# Side-chain replacements in a minibinder against a heme NO binding protein

The target was a protein from Bacillota annotated as a heme NO binding protein, and the sequence used may be a single domain of it. Its site was largely helical, with aromatic and aliphatic side chains bordered by charged ones. All structures and effects described here came from structure prediction, not measurement, and may not reflect real binding.

Target sequence: MGDNTYLHKDFHVSMDIALAYIDRRYKKEGVTEYLNRFADSYHKDLINKISQEGLSPFKAYLENIFKAEECSDALSIIESKDTLHVKISKGFYVYTIIGYSQLVLEKVYGTIIQKAGYRFELLNFDNQTGAAEFKVYR

Starting binder, 63 residues: MDPFTAFFEFTYELLRAARRRRGIPPGPRDIDPEARERLVRILEEAMERAKNPDEALAELRRR

This is the structural model for those sequences.
């Protein structure tokens, strides 16, 4: 289940539906809390692996997501010592939850990275295309 | 299982089951607003019946 969920094409549509429910019942504050806690609980093994092995597991995590979404050509990662510079040329989140797409980056990826002992910095986000640029570093 | 993970997995399995019943392959990134609303309502009803997300997921998988 775990690895296949992120390799599965339906992950982000499922998150869109889950967030719609959370927003309806608990509003934007609930969405923020849900995403933060989801990242911590759902990605516990990934967080541990990054802590132990460095950033390669996170790079692979992103590559697998974009491969599963058939968007590998949208992802560019420049890796150096304890640093990833990530560019996403277009977002596959752009549809229903575009207003939350930046929040998902910050609260899911940001939480994974921060819990693993690194810093996450969003450098740019285009709320019309979902394009984004961020850095991970120590 | 943690409730936040369980809730996501329940939602994921709900979507997968709905798509399988309609013969829709995995992967359409956009979803028309009526289909989305129907799935959210199914999710609402399921969460009202279940005592927790783990129980809801188990019942869904038995189908």
């Amino acid at each position: 289940m775990g690895d296949n969920t992120y390799l599965h094409k339906d992950f982000h549509v499922s998150m869109d539906i889950a967030l719609a429910y959370i927003d309806r019942r608990y509003k934007k504050e609930g969405v923020t809390e849900y995403l933060n806690r989801f990242a911590d609980s759902y990605h516990k093994d990934l967080i541990n692996k990054i802590s132990q092995e460095g950033l390669s597991p996170f790079k692979a995590y992103l590559e697998n997501i974009f491969k599963a979404e058939e968007c590998s050509d949208a992802l560019s990662i420049i890796e150096s010592k304890d640093t990833l510079h990530v560019k996403i040329s277009k977002g596959f989140y752009v549809y229903t939850i575009i207003g939350y797409s930046q929040l998902v980056l910050e609260k899911v990826y940001g939480t994974i990275i921060q819990k693993a002992g690194y810093r996450f910095e969003l450098l740019n986000f285009d709320n019309q295309t979902g394009a984004a640029e961020f850095k991970v570093y120590r | 299982m943690d409730p936040f993970t369980a809730f996501f997995e329940f939602t994921y399995e709900l979507l997968r089951a709905a798509r399988r019943r309609r013969g829709i392959p995995p992967g359409p990134r956009d979803i028309d607003p009526e289909a989305r609303e129907r799935l959210v309502r199914i999710l609402e009803e399921a969460m009202e019946r279940a005592k927790n997300p783990d129980e809801a997921l188990a019942e869904l998988r038995r189908r």

The binder met the site mainly through its first two helices. Each mutant was made from, and compared with, the working design, meaning the best one so far. Residues belong to the binder unless labelled as the target's.

## Mutant 1: F4->Y, F7->L

In helix 1, F4 lay against target Y34 and R37, and F7 against target A18, Y21, I22 and Y34. With both replacements introduced, predicted binding improved, and they were carried forward. Y4 kept the old contacts, including a backbone hydrogen bond to target Y34, while L7 gave up only target A18. An aliphatic side chain apparently sufficed at position 7, though the contacts did not explain the gain.

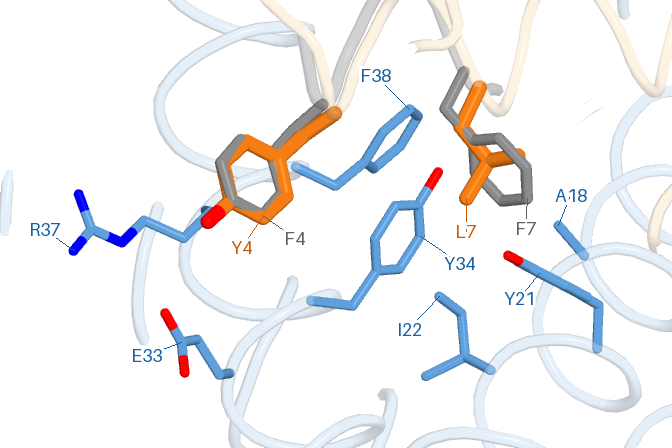
F4->Y and F7->L near target Y21, I22, Y34 and R37, with old side chains gray, new ones orange and target residues blue. Here and below, any dashes link polar atoms that lie close in one sampled model; the text counts only contacts that most of the models share.

## Mutant 2: T5->V, R19->K, D30->K

T5 hydrogen-bonded to target S41, R19 formed a salt bridge with target D10, and loop residue D30 grazed target Y93. The set was evaluated for predicted binding, and the call was favorable, so it entered the working design. V5 rested against target S41 and Y42, K19 kept the bridge, and K30 leaned on target Y93. D2 also gained a salt bridge to target R37, and Y4 a hydrogen bond to target E33. Added nonpolar contact may have helped, but no replacement could be credited alone.

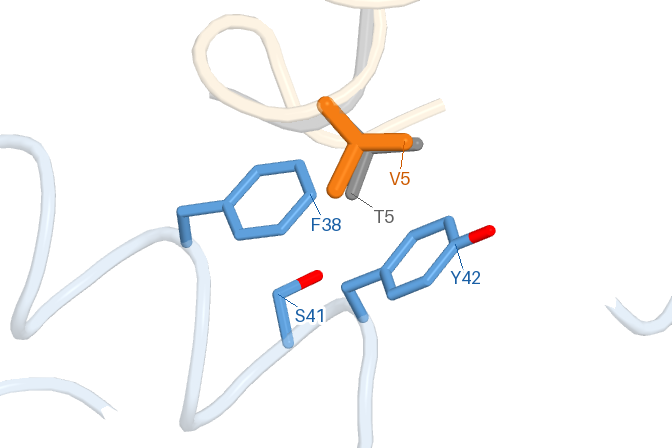
T5->V beside target F38, S41 and Y42.

## Mutant 3: L15->F, R36->E

L15 sat against target D10, V13 and S14, while R36 in helix 2 paired with target D16. The predicted outcome was a loss of binding. F15 traded target S14 for I17, and E36 placed a negative charge beside target D16. Turning attraction into repulsion was a plausible cause.

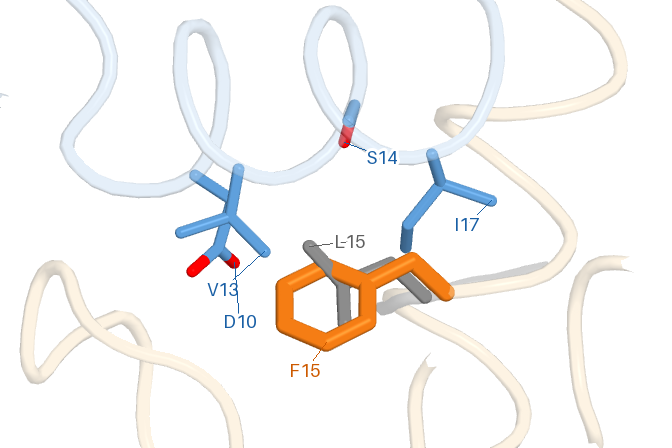
L15->F among target D10, V13, S14 and I17.

## Mutant 4: F8->G, Y12->D, P26->L

F8 nestled among target F11, S14, M15 and F38, Y12 covered target T5, H8, D10 and S14, and P26 skimmed target K9 and D10. Much weaker binding was computed. The binder shifted, G8 made almost no contact, D12 hydrogen-bonded to target S14, and L26 met target D10. Removing both rings probably hollowed out the interface.

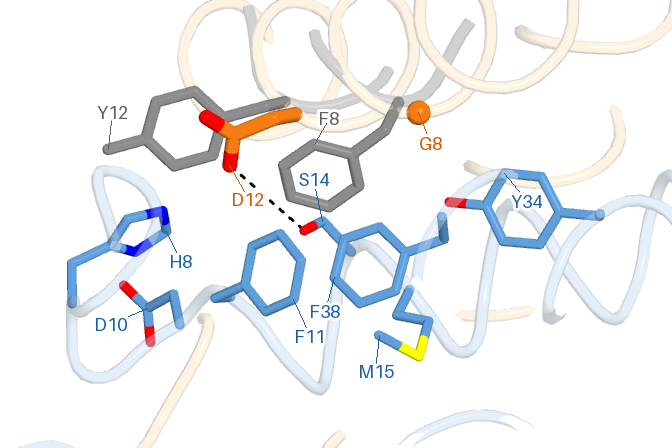
F8->G and Y12->D near target H8, F11, S14, M15 and F38.

## Mutant 5: Y4->R, E9->D, L43->I

Y4 engaged target E33, Y34 and R37, E9 brushed target Y42, and L43 touched target Y21. In predicted binding, the working design held a large advantage. The mutant could not be placed with confidence, so its contacts offered no explanation. An arginine next to target R37 might have been repelled.

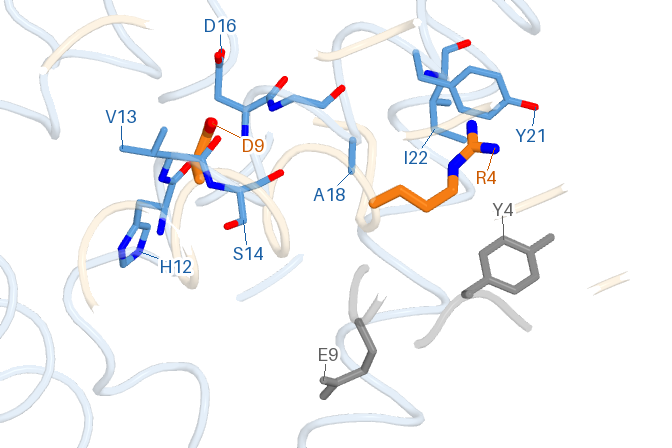
Y4->R and E9->D, laid onto the working design's pose, with target S14, I17, A18 and Y21.

## Mutant 6: D2->K, R36->M

D2 bound target R37 and S41, and R36 bridged to target D16. Once these replacements were introduced, predicted binding was severely impaired. K2 scarcely reached the target, and M36 lay against target D16 and I17. Nonpolar contact seemingly could not make up for the lost polar pairings.

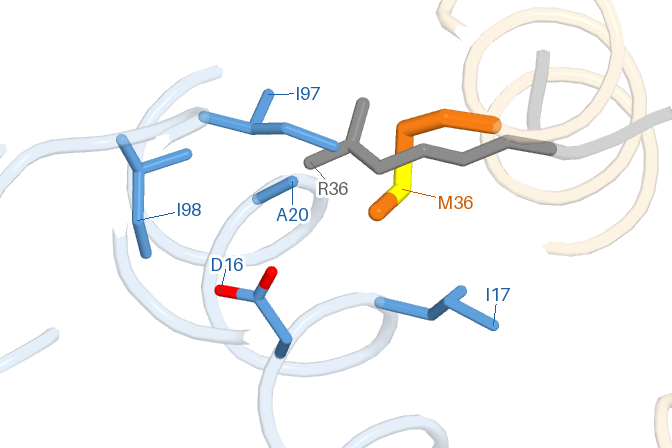
R36->M near target D16, I17 and A20.

## Mutant 7: L39->V, E44->M

In helix 2, L39 contacted target I17, and E44 contacted target Y21. The pair was assessed for modelled binding and judged strongly unfavorable. Both new side chains kept the same partners, leaving the large drop unexplained.

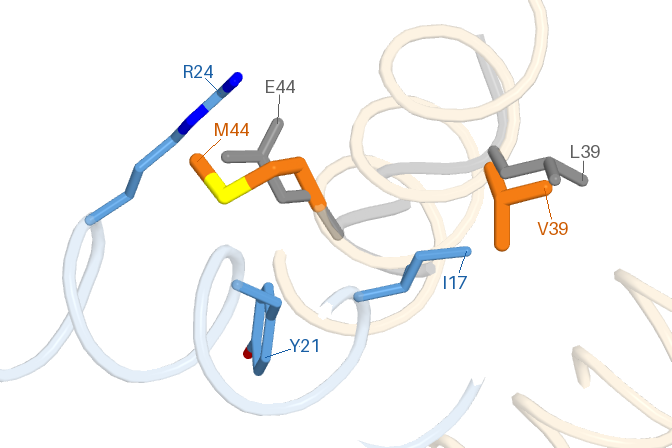
L39->V and E44->M beside target I17, Y21 and R24.

## Mutant 8: D2->Y, L39->Y, L43->M

D2 held target R37 and S41, while L39 and L43 met target I17 and Y21, respectively. The expected result was reduced binding. Y39 and M43 retained those partners, but Y2 only grazed target Y26. Losing the polar attachment at position 2, or adding bulk at 39, may have been responsible.

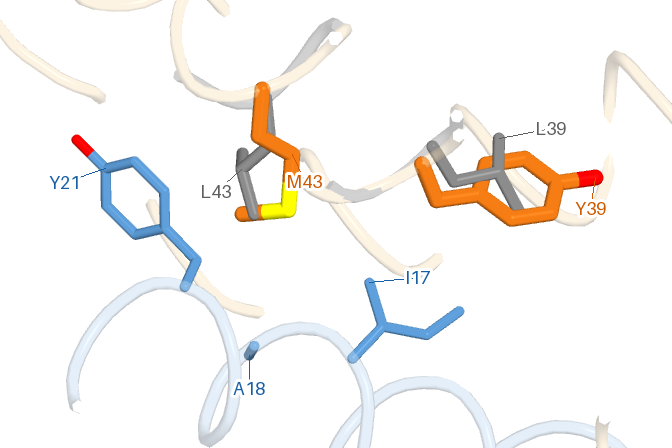
L39->Y and L43->M near target I17, A18 and Y21.

## Mutant 9: E37->H, L43->Q

E37 formed a salt bridge with target R24, and L43 rested on target Y21. Computed binding was far weaker. The binder moved, H37 found no steady partner, and Q43 touched target A18 instead. The lost bridge and a polar amide on a hydrophobic surface could each have contributed.

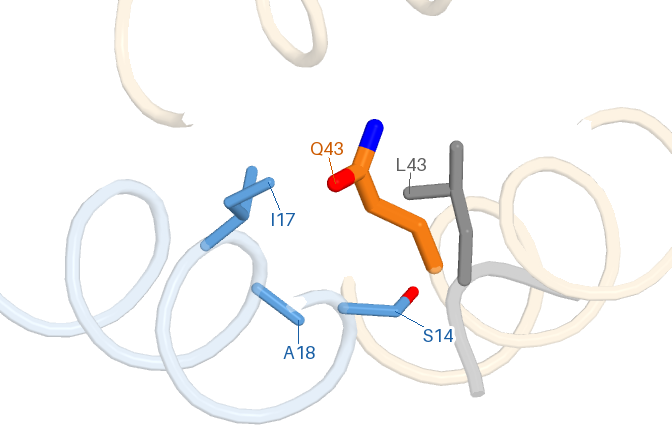
L43->Q near target S14, I17 and A18, with the old binder laid onto the new pose.

## Mutant 10: L15->M, P26->E

L15 spanned target D10, V13 and S14, whereas P26 lay at the fringe of target K9 and D10. The predicted advantage went to the working design. M15 retained only target V13, E26 stayed peripheral, and D2 lost its bridge to target R37. Branched leucine perhaps filled this spot better than flexible methionine.

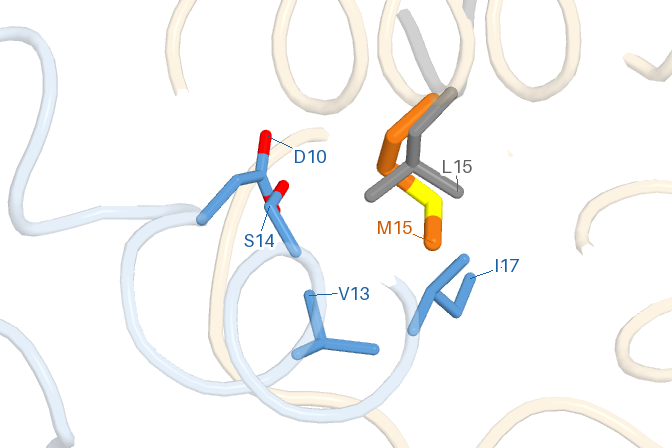
L15->M among target D10, V13, S14 and I17.

## Mutant 11: Y12->H, L39->S, V40->I

Y12 lay across target T5, H8, D10 and S14, L39 touched target I17, and V40 touched target Y21 and R24. With these replacements in place, predicted binding was impaired. H12 no longer reached target T5 or H8, S39 stayed by target I17, and I40 exchanged target Y21 for A20. The smaller side chains at 12 and 39 probably buried less surface.

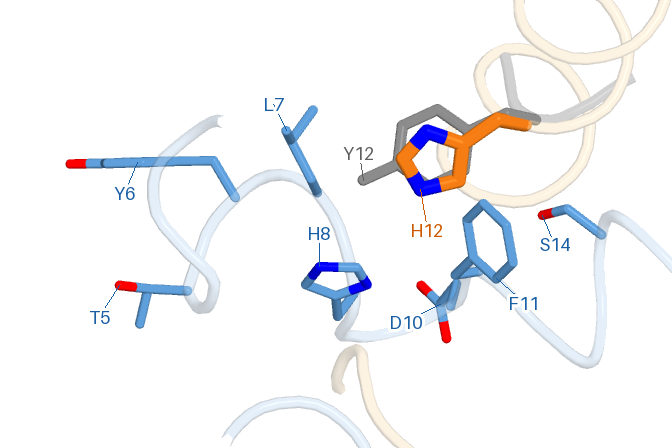
Y12->H near target T5, H8, D10 and S14.

## Mutant 12: L15->P, R29->H

L15 contacted target D10, V13 and S14, and loop residue R29 brushed target V13. On evaluation of predicted binding, the call was strongly unfavorable. P15 met target V13, S14 and I17, and H29 remained marginal. Proline lacks a backbone NH to hydrogen-bond with and may have strained helix 1.

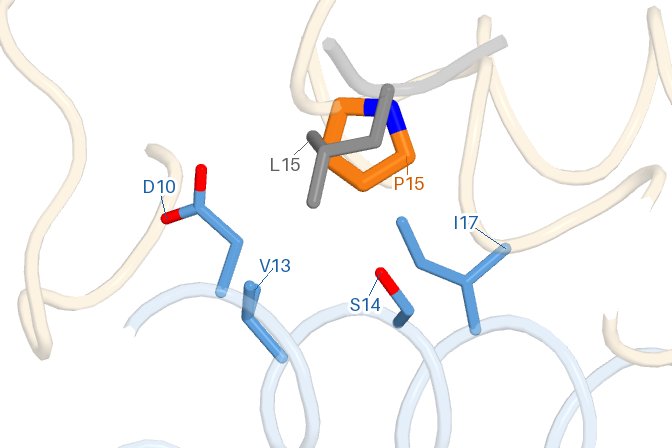
P15 from the L15->P replacement, beside target V13, S14 and I17.

## Mutant 13: D2->S, L43->V

D2 bridged to target R37 and hydrogen-bonded to target S41, and L43 lay on target Y21. The modelled outcome was a gain in binding, and both replacements were kept. S2 preserved the hydrogen bond without the bridge, and V43 stayed on target Y21. Y4 lost target E33 but reached target F38, while V40 reached target I17. The smaller side chains may have let the helices settle closer.

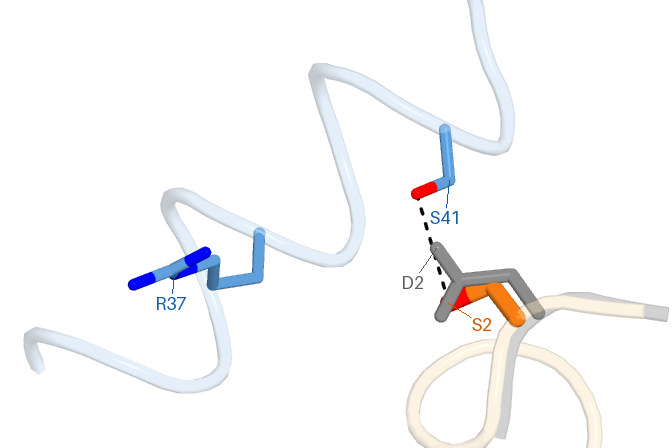
D2->S beside target R37 and S41.

## Mutant 14: R16->N, V43->L

R16 lay against target H8 and formed a salt bridge with target D10, while V43 touched target Y21. Much weaker binding was computed for this pair. N16 hardly reached target D10, L43 kept target Y21, and the binder shifted. Since earlier working designs had carried L43, the short, neutral asparagine was the likelier cause.

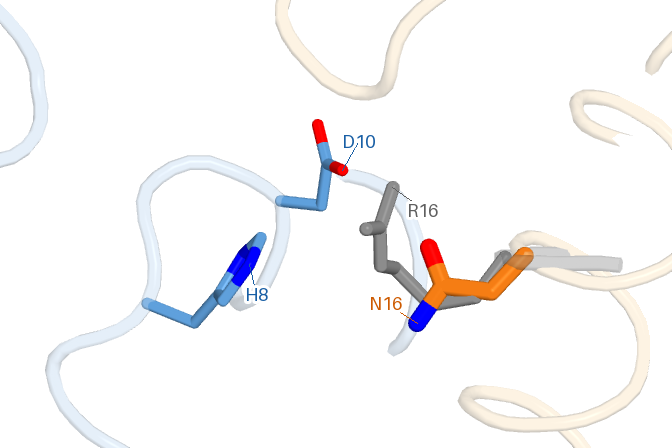
R16->N near target H8 and D10.

## Mutant 15: K19->V, G27->R

Both old residues held target D10, K19 by a salt bridge and G27 by a backbone hydrogen bond. In the predicted comparison, the working design came out ahead. V19 had no stable contact, R27 paired with target E70, and R16 lost its snug fit against target H8 and D10. The new bridge apparently did not repay the loosened grip on target D10.

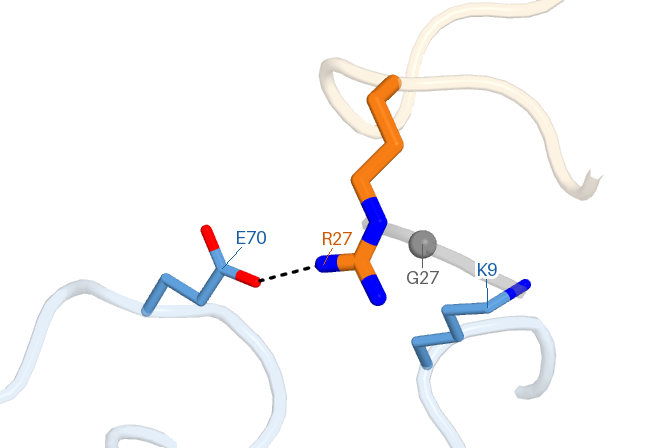
G27->R near target K9 and E70, with the old binder laid onto the new pose.

## Mutant 16: L7->D, E9->F

L7 fitted against target Y21, I22 and Y34, and E9 touched target M1. When the replacements were introduced, predicted binding fell sharply. F9 met target M1 and Y42, but D7 made only glancing contacts, and S2 and Y4 lost their hydrogen bonds to target S41 and Y34. A carboxylate was probably too costly to bury in that hydrophobic patch.

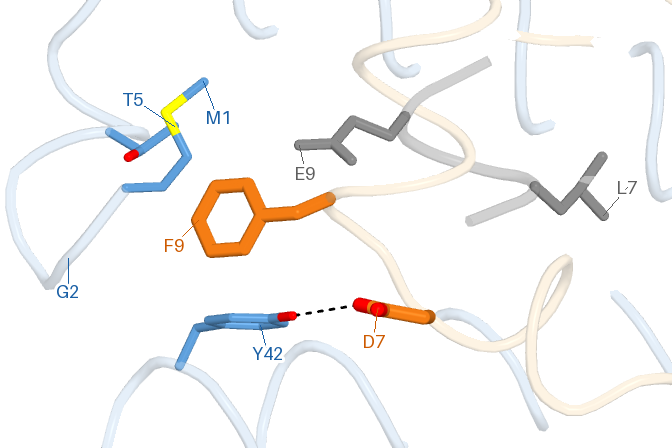
L7->D and E9->F with target M1, T5 and Y42, the old binder laid onto the new pose.

## Mutant 17: F8->R, K19->F

F8 sat among target F11, S14, M15 and F38, and K19 paired with target D10. The pair was evaluated for predicted binding and proved strongly unfavorable. R8 lay against target Y34 and Y42 instead, F19 touched target D10 and V13 without a salt bridge, and S2 and Y4 lost hydrogen bonds. Charge in a largely nonpolar pocket, and its absence beside an aspartate, could both have hurt.

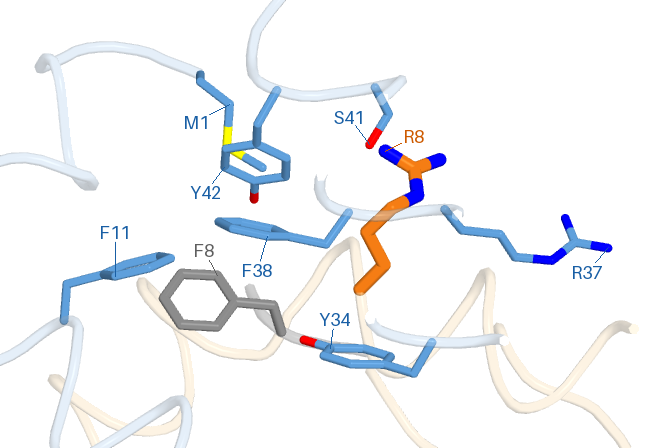
F8->R near target F11, Y34, F38 and Y42.

## The final design and what the target wants

The best design was mutant 13, which carried D2->S, F4->Y, T5->V, F7->L, R19->K, D30->K and L43->V. It was predicted to bind far better than the start, through a confidently modelled interface.

Final sequence: MSPYVALFEFTYELLRAAKRRRGIPPGPRKIDPEARERLVRIVEEAMERAKNPDEALAELRRR

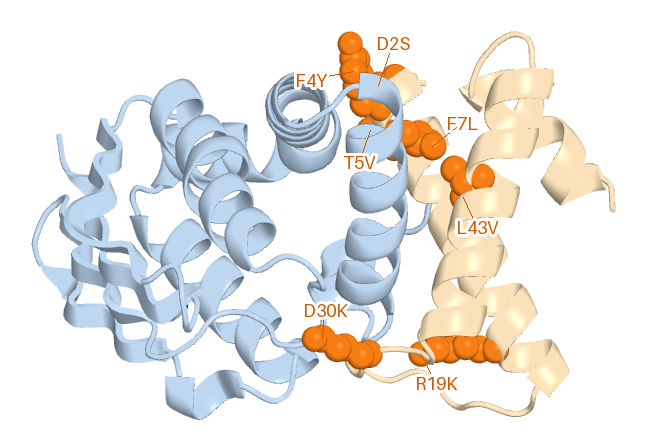
The final complex, with the target pale blue, the binder pale orange and side chains that differ from the start as orange spheres.

Because replacements always came in groups, preferences at single positions remained inferences. The predictions favored a hydrophobic face on helix 1: an aromatic ring at 4 against target Y34 and R37, valine at 5, leucine at 7 by target Y21 and I22, phenylalanine at 8 between target F11 and F38, tyrosine at 12 by target H8, and leucine at 15 by target V13. On helix 2, they favored aliphatic L39, V40 and V43 over target I17 and Y21.

Around this core, they favored complementary charges, with R16 and K19 at target D10, R36 at target D16, and E37 and E44 at target R24. A small polar residue at 2 and glycine at 27 supplied hydrogen bonds to target S41 and D10. The predictions argued against charge at 4, 7 or 8, shrinking the rings at 8 and 12, proline within helix 1, long side chains at 2, and removing or reversing the charges facing target D10, D16 and R24.